# Single replacements in a minibinder against a bacterial PPC domain

The target was a bacterial PPC domain-containing protein, or possibly one domain of it, and the binder was a 94-residue miniprotein.

Target sequence: MMSEIVGRMGRVIVSRLEPNEDLLVAIRNIVRGSGIKAGVVLSITGALTHAVLQKFVSGQKQIGVVEIEGPMEVSGHGIVGWVVSPGRGKEPFGVGRYVDGEPYVHVHLTVTTPTATLCGHLMEGCTVRSNHPVSHFTIMVAEIEGVVLNMRVDAARESEAKGFGVYHELCKVTDSQDR

Starting design: SSLFDRGLSPEARERRDELFRYLAERAGGDGDDANVEQDDIVIVLNRSPRGRRTYYFRNPSDDELRRFLRRLRRENGDDADIDITPIRIREYRF

Predicted complex (target, then binder):
Amino acid sequence: MMSEIVGRMGRVIVSRLEPNEDLLVAIRNIVRGSGIKAGVVLSITGALTHAVLQKFVSGQKQIGVVEIEGPMEVSGHGIVGWVVSPGRGKEPFGVGRYVDGEPYVHVHLTVTTPTATLCGHLMEGCTVRSNHPVSHFTIMVAEIEGVVLNMRVDAARESEAKGFGVYHELCKVTDSQDR
Amino acid sequence: SSLFDRGLSPEARERRDELFRYLAERAGGDGDDANVEQDDIVIVLNRSPRGRRTYYFRNPSDDELRRFLRRLRRENGDDADIDITPIRIREYRF
């Protein structure tokens, strides 16, 4: 059984973020502006003044959202693609505030404050910090050619536990319905 | 509230506030039982005559925290090397 998909590294977009930018919004803008269909966030290097992360909590069927006050070092990586959830219009949905037809960003961050280190799923609210006005905050996003990444919602699983129907449609371009 | 607003521009604060309003609306229920909020405040005194000291607070009142910090500075000087990390956890059931 063939379970892996082979793509090729395409463009690598290198971006410097400005102080007070939102990290998730910035990554969405990179994806939207470049038009890549699937990509990897190779690196996120810099500091944040504030972070918001989704993480596991001990309660069953509960989702934790953690707010962490900086300053903090940050490193991160993940994957990007597009939200494909037809029939929802432009209303945001899910914990990640997804919008049909907009970029899908699945990034995990590790953040370290003077007192704590935490890892979690990137949400809106992660605010760029730099001590120098010429920011050191750097993102590198690589295009993966030949591959499509679509975030979709499994209706049956979503109705059983809201927010848990999200899955990835990952396939070769020649196998995609979007060809 | 001031501990989670440090260094945020008005625009960044509004974006964060909109996110949490959105999450509260999607979770449903009334405010008393729909979401759990917990503030963990970690305070580190990096240098003292007795070495590095760490203090943990769960859901401290503003007055409790203010009084503790005043005492710490009184005992160790107004220029004491103190780090404070506020962490707020919100639990949602969707």
């Amino acid at each position: 059984m063939m379970s892996e998909i082979v793509g090729r590294m395409g463009r690598v977009i290198v971006s410097r973020l400005e102080p007070n930018e939102d990290l998730l919004v910035a990554i969405r803008n990179i994806v939207r502006g470049s038009g890549i269909k699937a990509g990897v966030v190779l690196s996120i290097t810099g500091a944040l003044t504030h972070a918001v992360l989704q993480k596991f909590v001990s309660g069953q069927k509960q989702i934790g959202v953690v707010e962490i006050e900086g300053p903090m070092e940050v490193s991160g990586h993940g994957i990007v693609g597009w939200v494909v959830s037809p029939g929802r219009g432009k209303e945001p949905f899910g914990v990640g505030r997804y919008v049909d037809g907009e970029p899908y960003v699945h990034v995990h961050l590790t953040v370290t404050t003077p007192t704590a280190t935490l890892c979690g799923h990137l949400m809106e609210g992660c605010t760029v910090r730099s001590n120098h006005p010429v920011s050191h905050f750097t993102i590198m996003v690589a295009e993966i050619e030949g591959v499509v990444l679509n975030m979709r919602v499994d209706a049956a699983r979503e109705s059983e536990a809201k927010g848990f129907g999200v899955y990835h449609e990952l396939c070769k371009v020649t196998d995609s319905q979007d060809r | 509230s001031s501990l989670f607003d440090r260094g945020l521009s008005p625009e960044a604060r509004e974006r964060r506030d909109e996110l949490f309003r959105y999450l509260a609306e999607r979770a449903g229920g009334d405010g008393d039982d729909a979401n759990v909020e917990q503030d963990d405040i970690v305070i580190v005194l990096n240098r003292s005559p007795r070495g590095r000291r760490t203090y943990y607070f769960r859901n401290p009142s503003d007055d409790e925290l203010r009084r503790f910090l005043r005492r710490l500075r009184r005992e160790n000087g107004d220029d004491a090397d103190i780090d404070i990390t506020p962490i707020r956890i919100r639990e949602y059931r969707f």

The site comprised an exposed target strand, from I63 to E69, and the surface around it. In the starting model, the binder's third strand paired with this edge, while its first helix lay across the adjoining patch. All structures were computed, and every binding outcome is a prediction from a modeled interface rather than a measurement.

## L19N

Trial 1 made the replacement L19N in the binder's first helix, and predicted binding was reduced. Leucine had rested against target R97, M123 and E124, which asparagine only grazed. A new hydrogen bond from binder R52 to the target P114 backbone apparently did not make up for the lost nonpolar contact.

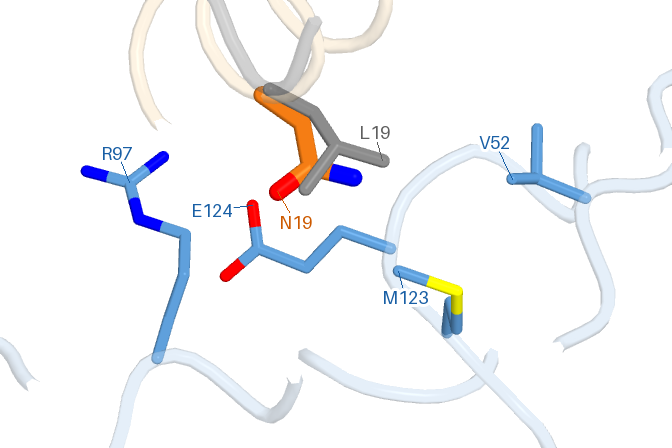
L19N beside target V52, R97, M123 and E124, with the old side chain gray, the new one orange and target residues blue. In every panel, a dashed line is a polar contact in that particular model; the text counts only contacts that most of the models share.

## L19K

With L19K at the same position, predicted affinity fell sharply. The complex could not be modeled reliably, so lysine's contacts were unknown. Together, the two trials suggested that this patch prefers a hydrophobic side chain, and a positive charge near target R97 may have added a penalty.

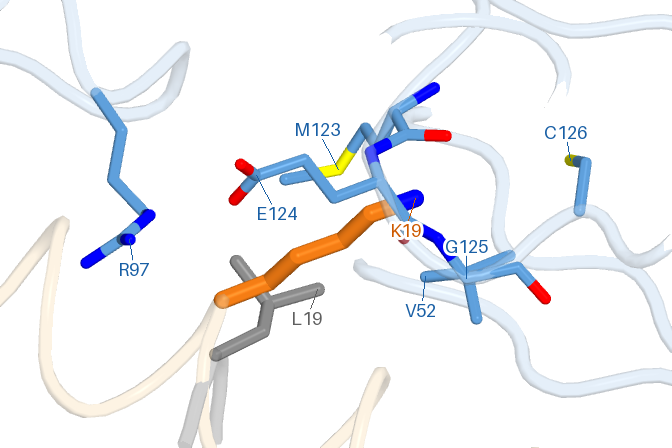
L19K laid onto the earlier pose, near target V52, R97, M123 and E124.

## F94M

F94M, at the end of the binder's third strand, left predicted binding essentially unchanged. Phenylalanine had contacted target I63, V95 and K162. Methionine lay against target G64, V65 and V95, with its backbone hydrogen-bonded to I63 and K162. A flexible hydrophobic side chain seemed an adequate substitute for the ring, but the working design kept phenylalanine.

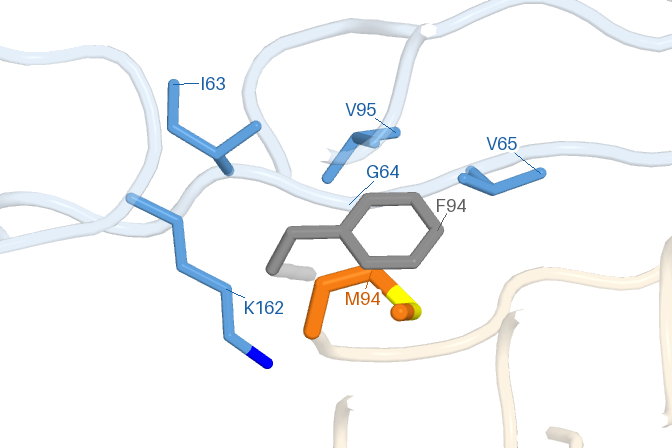
F94M with target I63, G64, V65, V95 and K162.

## V42N

After V42N in the first strand, the variant ranked about level with the working design. Valine's contact with target T115 disappeared, but binder Q38 gained a hydrogen bond to that threonine and binder R88 formed a salt bridge with target E69. These changes may have offset one another.

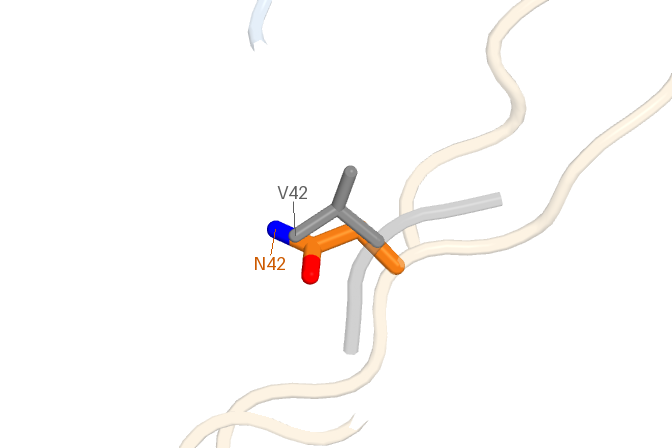
V42N, with no target residue close enough to be drawn.

## D39V

Trial 5 introduced D39V, also in the first strand, and predicted affinity rose. Neither side chain made lasting contact with the target, although a salt bridge appeared between binder E18 and target R97. Valine generally suits a strand better than aspartate and may have steadied the fold, but the contacts did not establish a cause. D39V was carried forward.

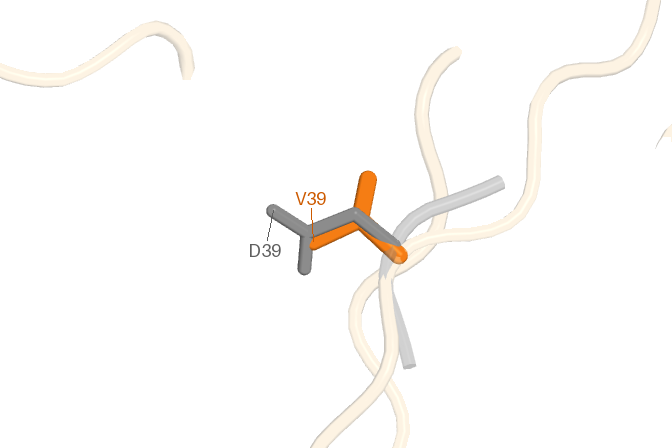
D39V, with no target residue within drawing range.

## R90M

R90M, in the third strand, made little difference to predicted binding. In the working design, arginine only brushed target V65 and E67. Methionine settled against V65 and paired with its backbone, so the positive charge appeared dispensable in this arrangement. The replacement was not retained.

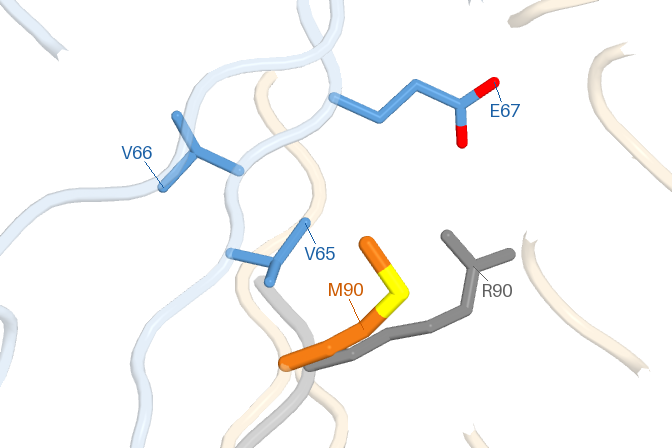
R90M beside target V65, V66 and E67.

## R93H

With R93H, further along that strand, predicted binding improved. Arginine had held no consistent contact with the target, whereas histidine lay against target V57. Its compact, largely uncharged ring plausibly suited that nonpolar surface better. The working design now carried D39V/R93H.

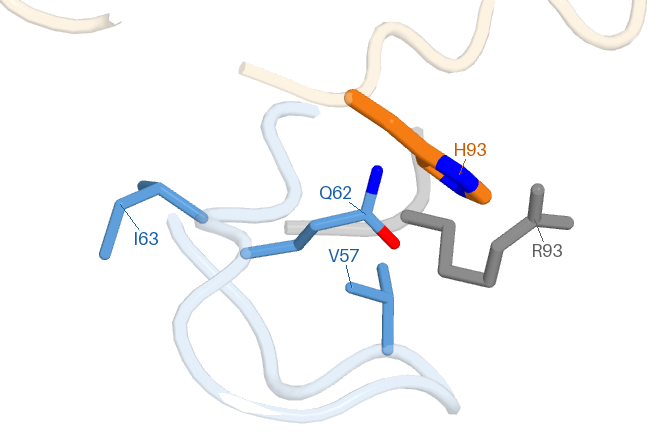
R93H with target V57, Q62 and I63.

## S9T

The replacement S9T, in the loop before the first helix, left predicted affinity about where it was. Threonine reached target N20, which serine had not engaged, but this peripheral contact seemed to add little. Serine stayed.

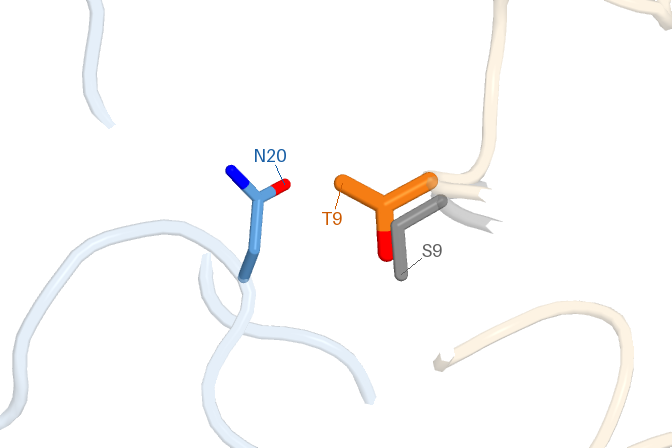
S9T next to target N20.

## R90D

Trial 9 tested R90D, and the variant ranked far lower. Binder R90 now paired with the backbone of target E67, while the aspartate variant yielded no dependable model of the complex. Aspartate is a poor strand former and would have brought a negative charge near E67, either of which could have disrupted the pairing.

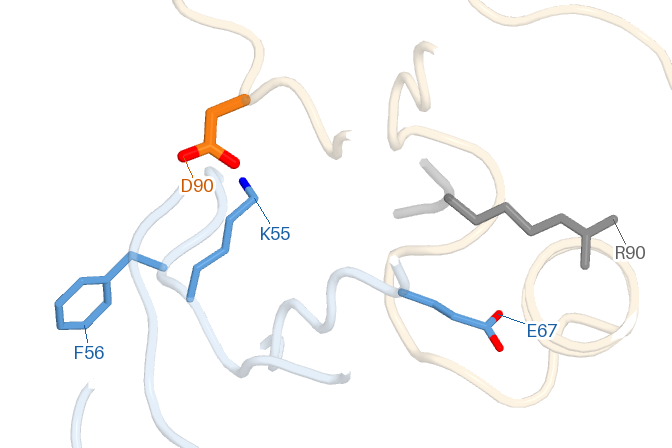
R90D laid onto the earlier pose, near target K55, F56 and E67.

## Y56V

When Y56V was made in the second strand, predicted affinity fell. Tyrosine had leaned on target T115, and the shorter valine did not. The binder shifted, and its D40 also lost a hydrogen bond to T115, suggesting that the large ring had helped to seat this side of the interface.

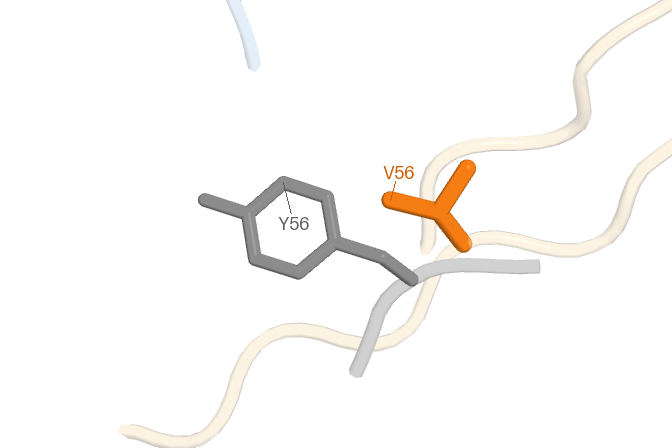
Y56V, with no target residue near enough to appear.

## L8T

L8T, in the binder's opening loop, reduced predicted binding. Leucine had sat against target H50, whereas threonine only skimmed N20, T49 and H50. The smaller, more polar side chain probably covered the histidine less well. Contacts from binder L23 to target M123 and from binder R26 to target K162 were also lost.

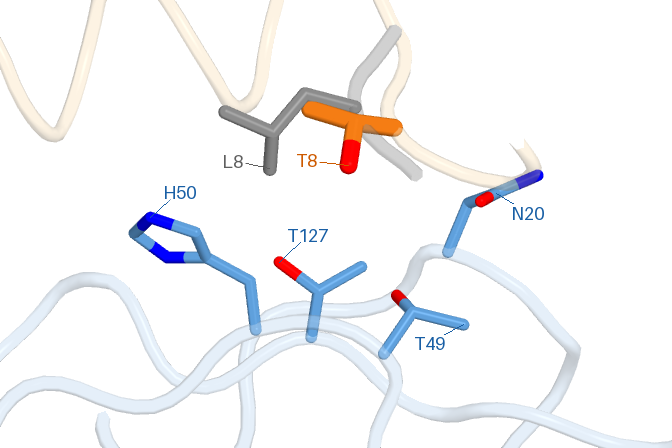
L8T with target N20, T49, H50 and T127.

## E18T

Following E18T in the first helix, predicted binding was about the same. The salt bridge to target R97 vanished and the binder moved, losing contacts with target H50, D22 and E67 while gaining others with E69 and V95. The bridge thus seemed inessential, although the movement obscured its individual contribution. Glutamate was kept.

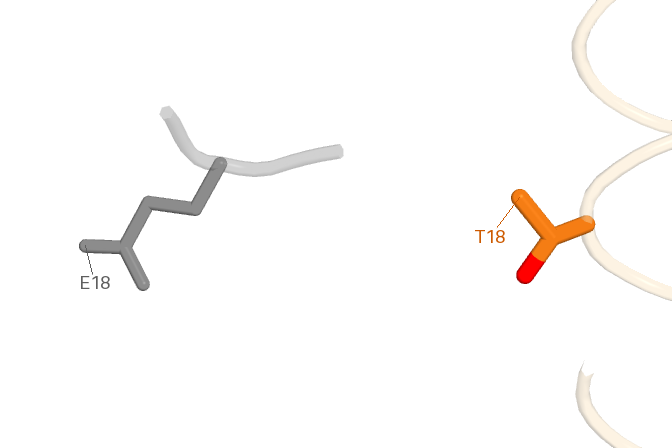
E18T, with no target residue close enough to be shown.

## R90L

Trial 13 made R90L, and predicted affinity dropped steeply. Backbone pairing at this position moved from target E67 to V65, and binder D40 and Y56 lost their hold on target T115. Methionine had paired with V65 without penalty, but before R93H was adopted. Arginine may therefore have mattered specifically in the newer strand alignment, opposite the acidic E67.

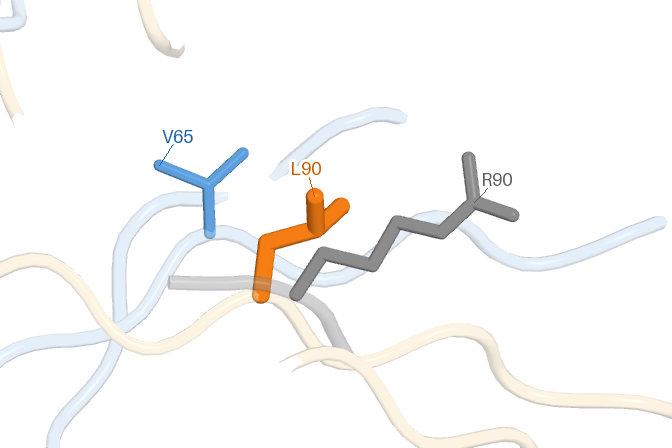
R90L beside target V65.

## R15Y

With R15Y in the first helix, the variant ranked much lower. Tyrosine preserved arginine's contact with target D22 and added a hydrogen bond to target E124. However, binder L19 lost target M123, and binder Y22 no longer rested on target F93. The rigid ring may have unsettled the helix, while also removing a positive charge from an acidic neighborhood.

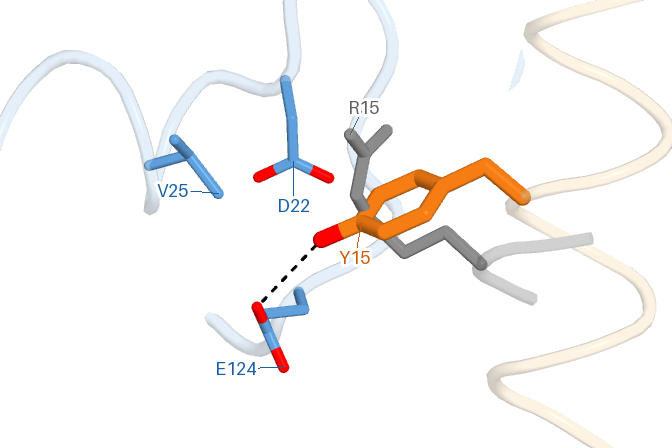
R15Y with target D22, V25 and E124.

## R26Q

R26Q, later in the helix, had no appreciable effect on predicted affinity. Arginine had touched target K162 and hydrogen-bonded to it through the binder backbone. Glutamine only glanced off target I63, G94 and K162, so the original contact seemed to contribute little. The replacement was not adopted.

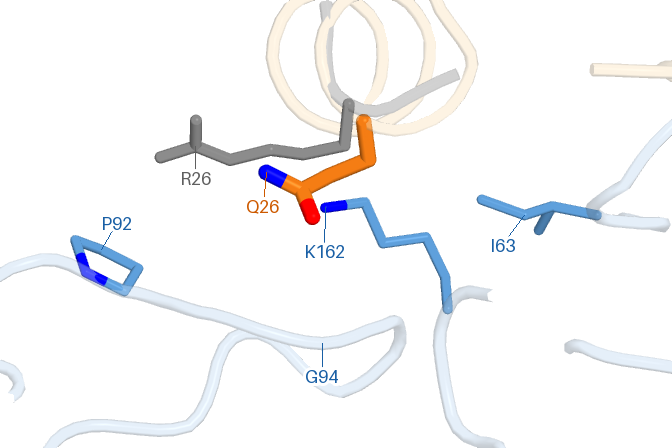
R26Q near target I63, P92, G94 and K162.

## I87Q

After I87Q in the third strand, predicted binding was reduced. Both side chains contacted target T113 and P114, but branched, nonpolar isoleucine probably suited the proline ring and threonine methyl group better. Binder Y22 also lost its hydrogen bond and side-chain contact with target F93, hinting at a wider disturbance.

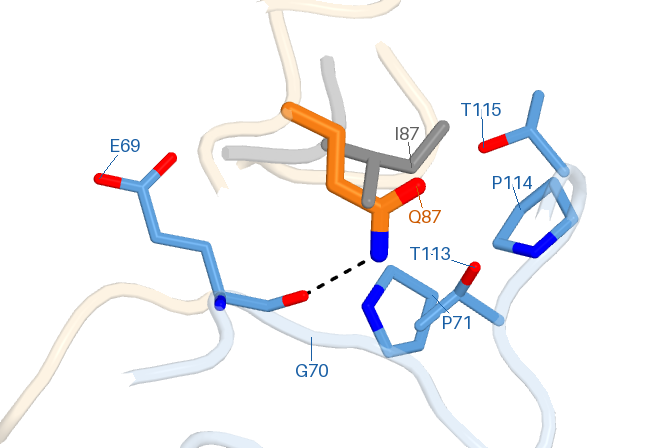
I87Q with target E69, P71, T113, P114 and T115.

## F4Y

Trial 17 made F4Y near the binder's amino terminus, and predicted affinity fell. Phenylalanine had only just reached target E69, and tyrosine made no persistent contact, while binder R90 gained a salt bridge with E69. These small changes did not explain the decline.

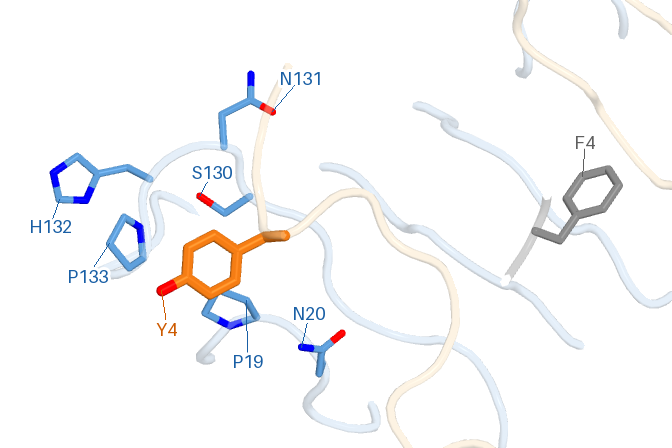
F4Y near target P19, N20, S130, N131, H132 and P133.

## The resulting design and the target's preferences

The best design carried D39V/R93H and ranked far higher than the start in predicted binding, with a confidently modeled interface.

Final design: SSLFDRGLSPEARERRDELFRYLAERAGGDGDDANVEQVDIVIVLNRSPRGRRTYYFRNPSDDELRRFLRRLRRENGDDADIDITPIRIREYHF

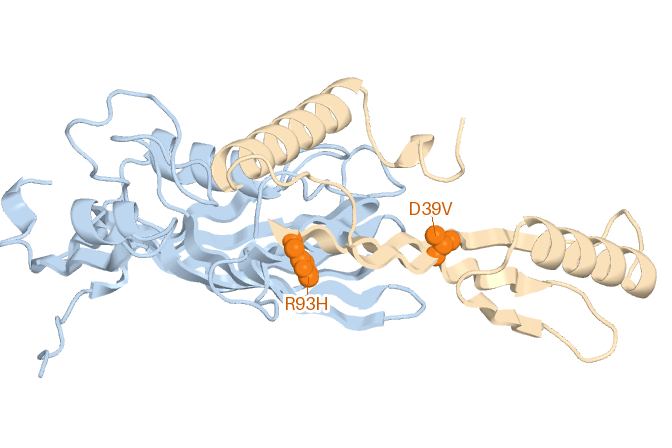
The final complex, with the target pale blue, the binder pale orange and side chains that differ from the start as orange spheres.

The predictions favored a binder strand paired along the target's edge. Binder R88, R90, Y92 and F94 bonded to the backbones of target E69, E67, V65 and I63, respectively, an alignment shifted by two residues from the start. In that arrangement, arginine was preferred at binder position 90, nonpolar isoleucine at 87 and histidine at 93. Valine was favored over aspartate at 39, despite lying outside the interface.

Beside the strand, the models favored leucine at binder position 19 against target R97, M123 and E124, leucine at 8 against H50, arginine at 15 beside D22, and a large ring at 56 against T115. Binder Y22 contacted the target loop from P92 to G94, but its replacement was never tested. Binder positions 9, 18, 26, 42 and 94 each tolerated the one alternative tried.

The predictions argued most strongly against lysine at binder position 19, tyrosine at 15, and aspartate or leucine at 90. They also disfavored polar replacements at 8, 19 and 87, valine at 56 and, for unclear reasons, tyrosine at 4.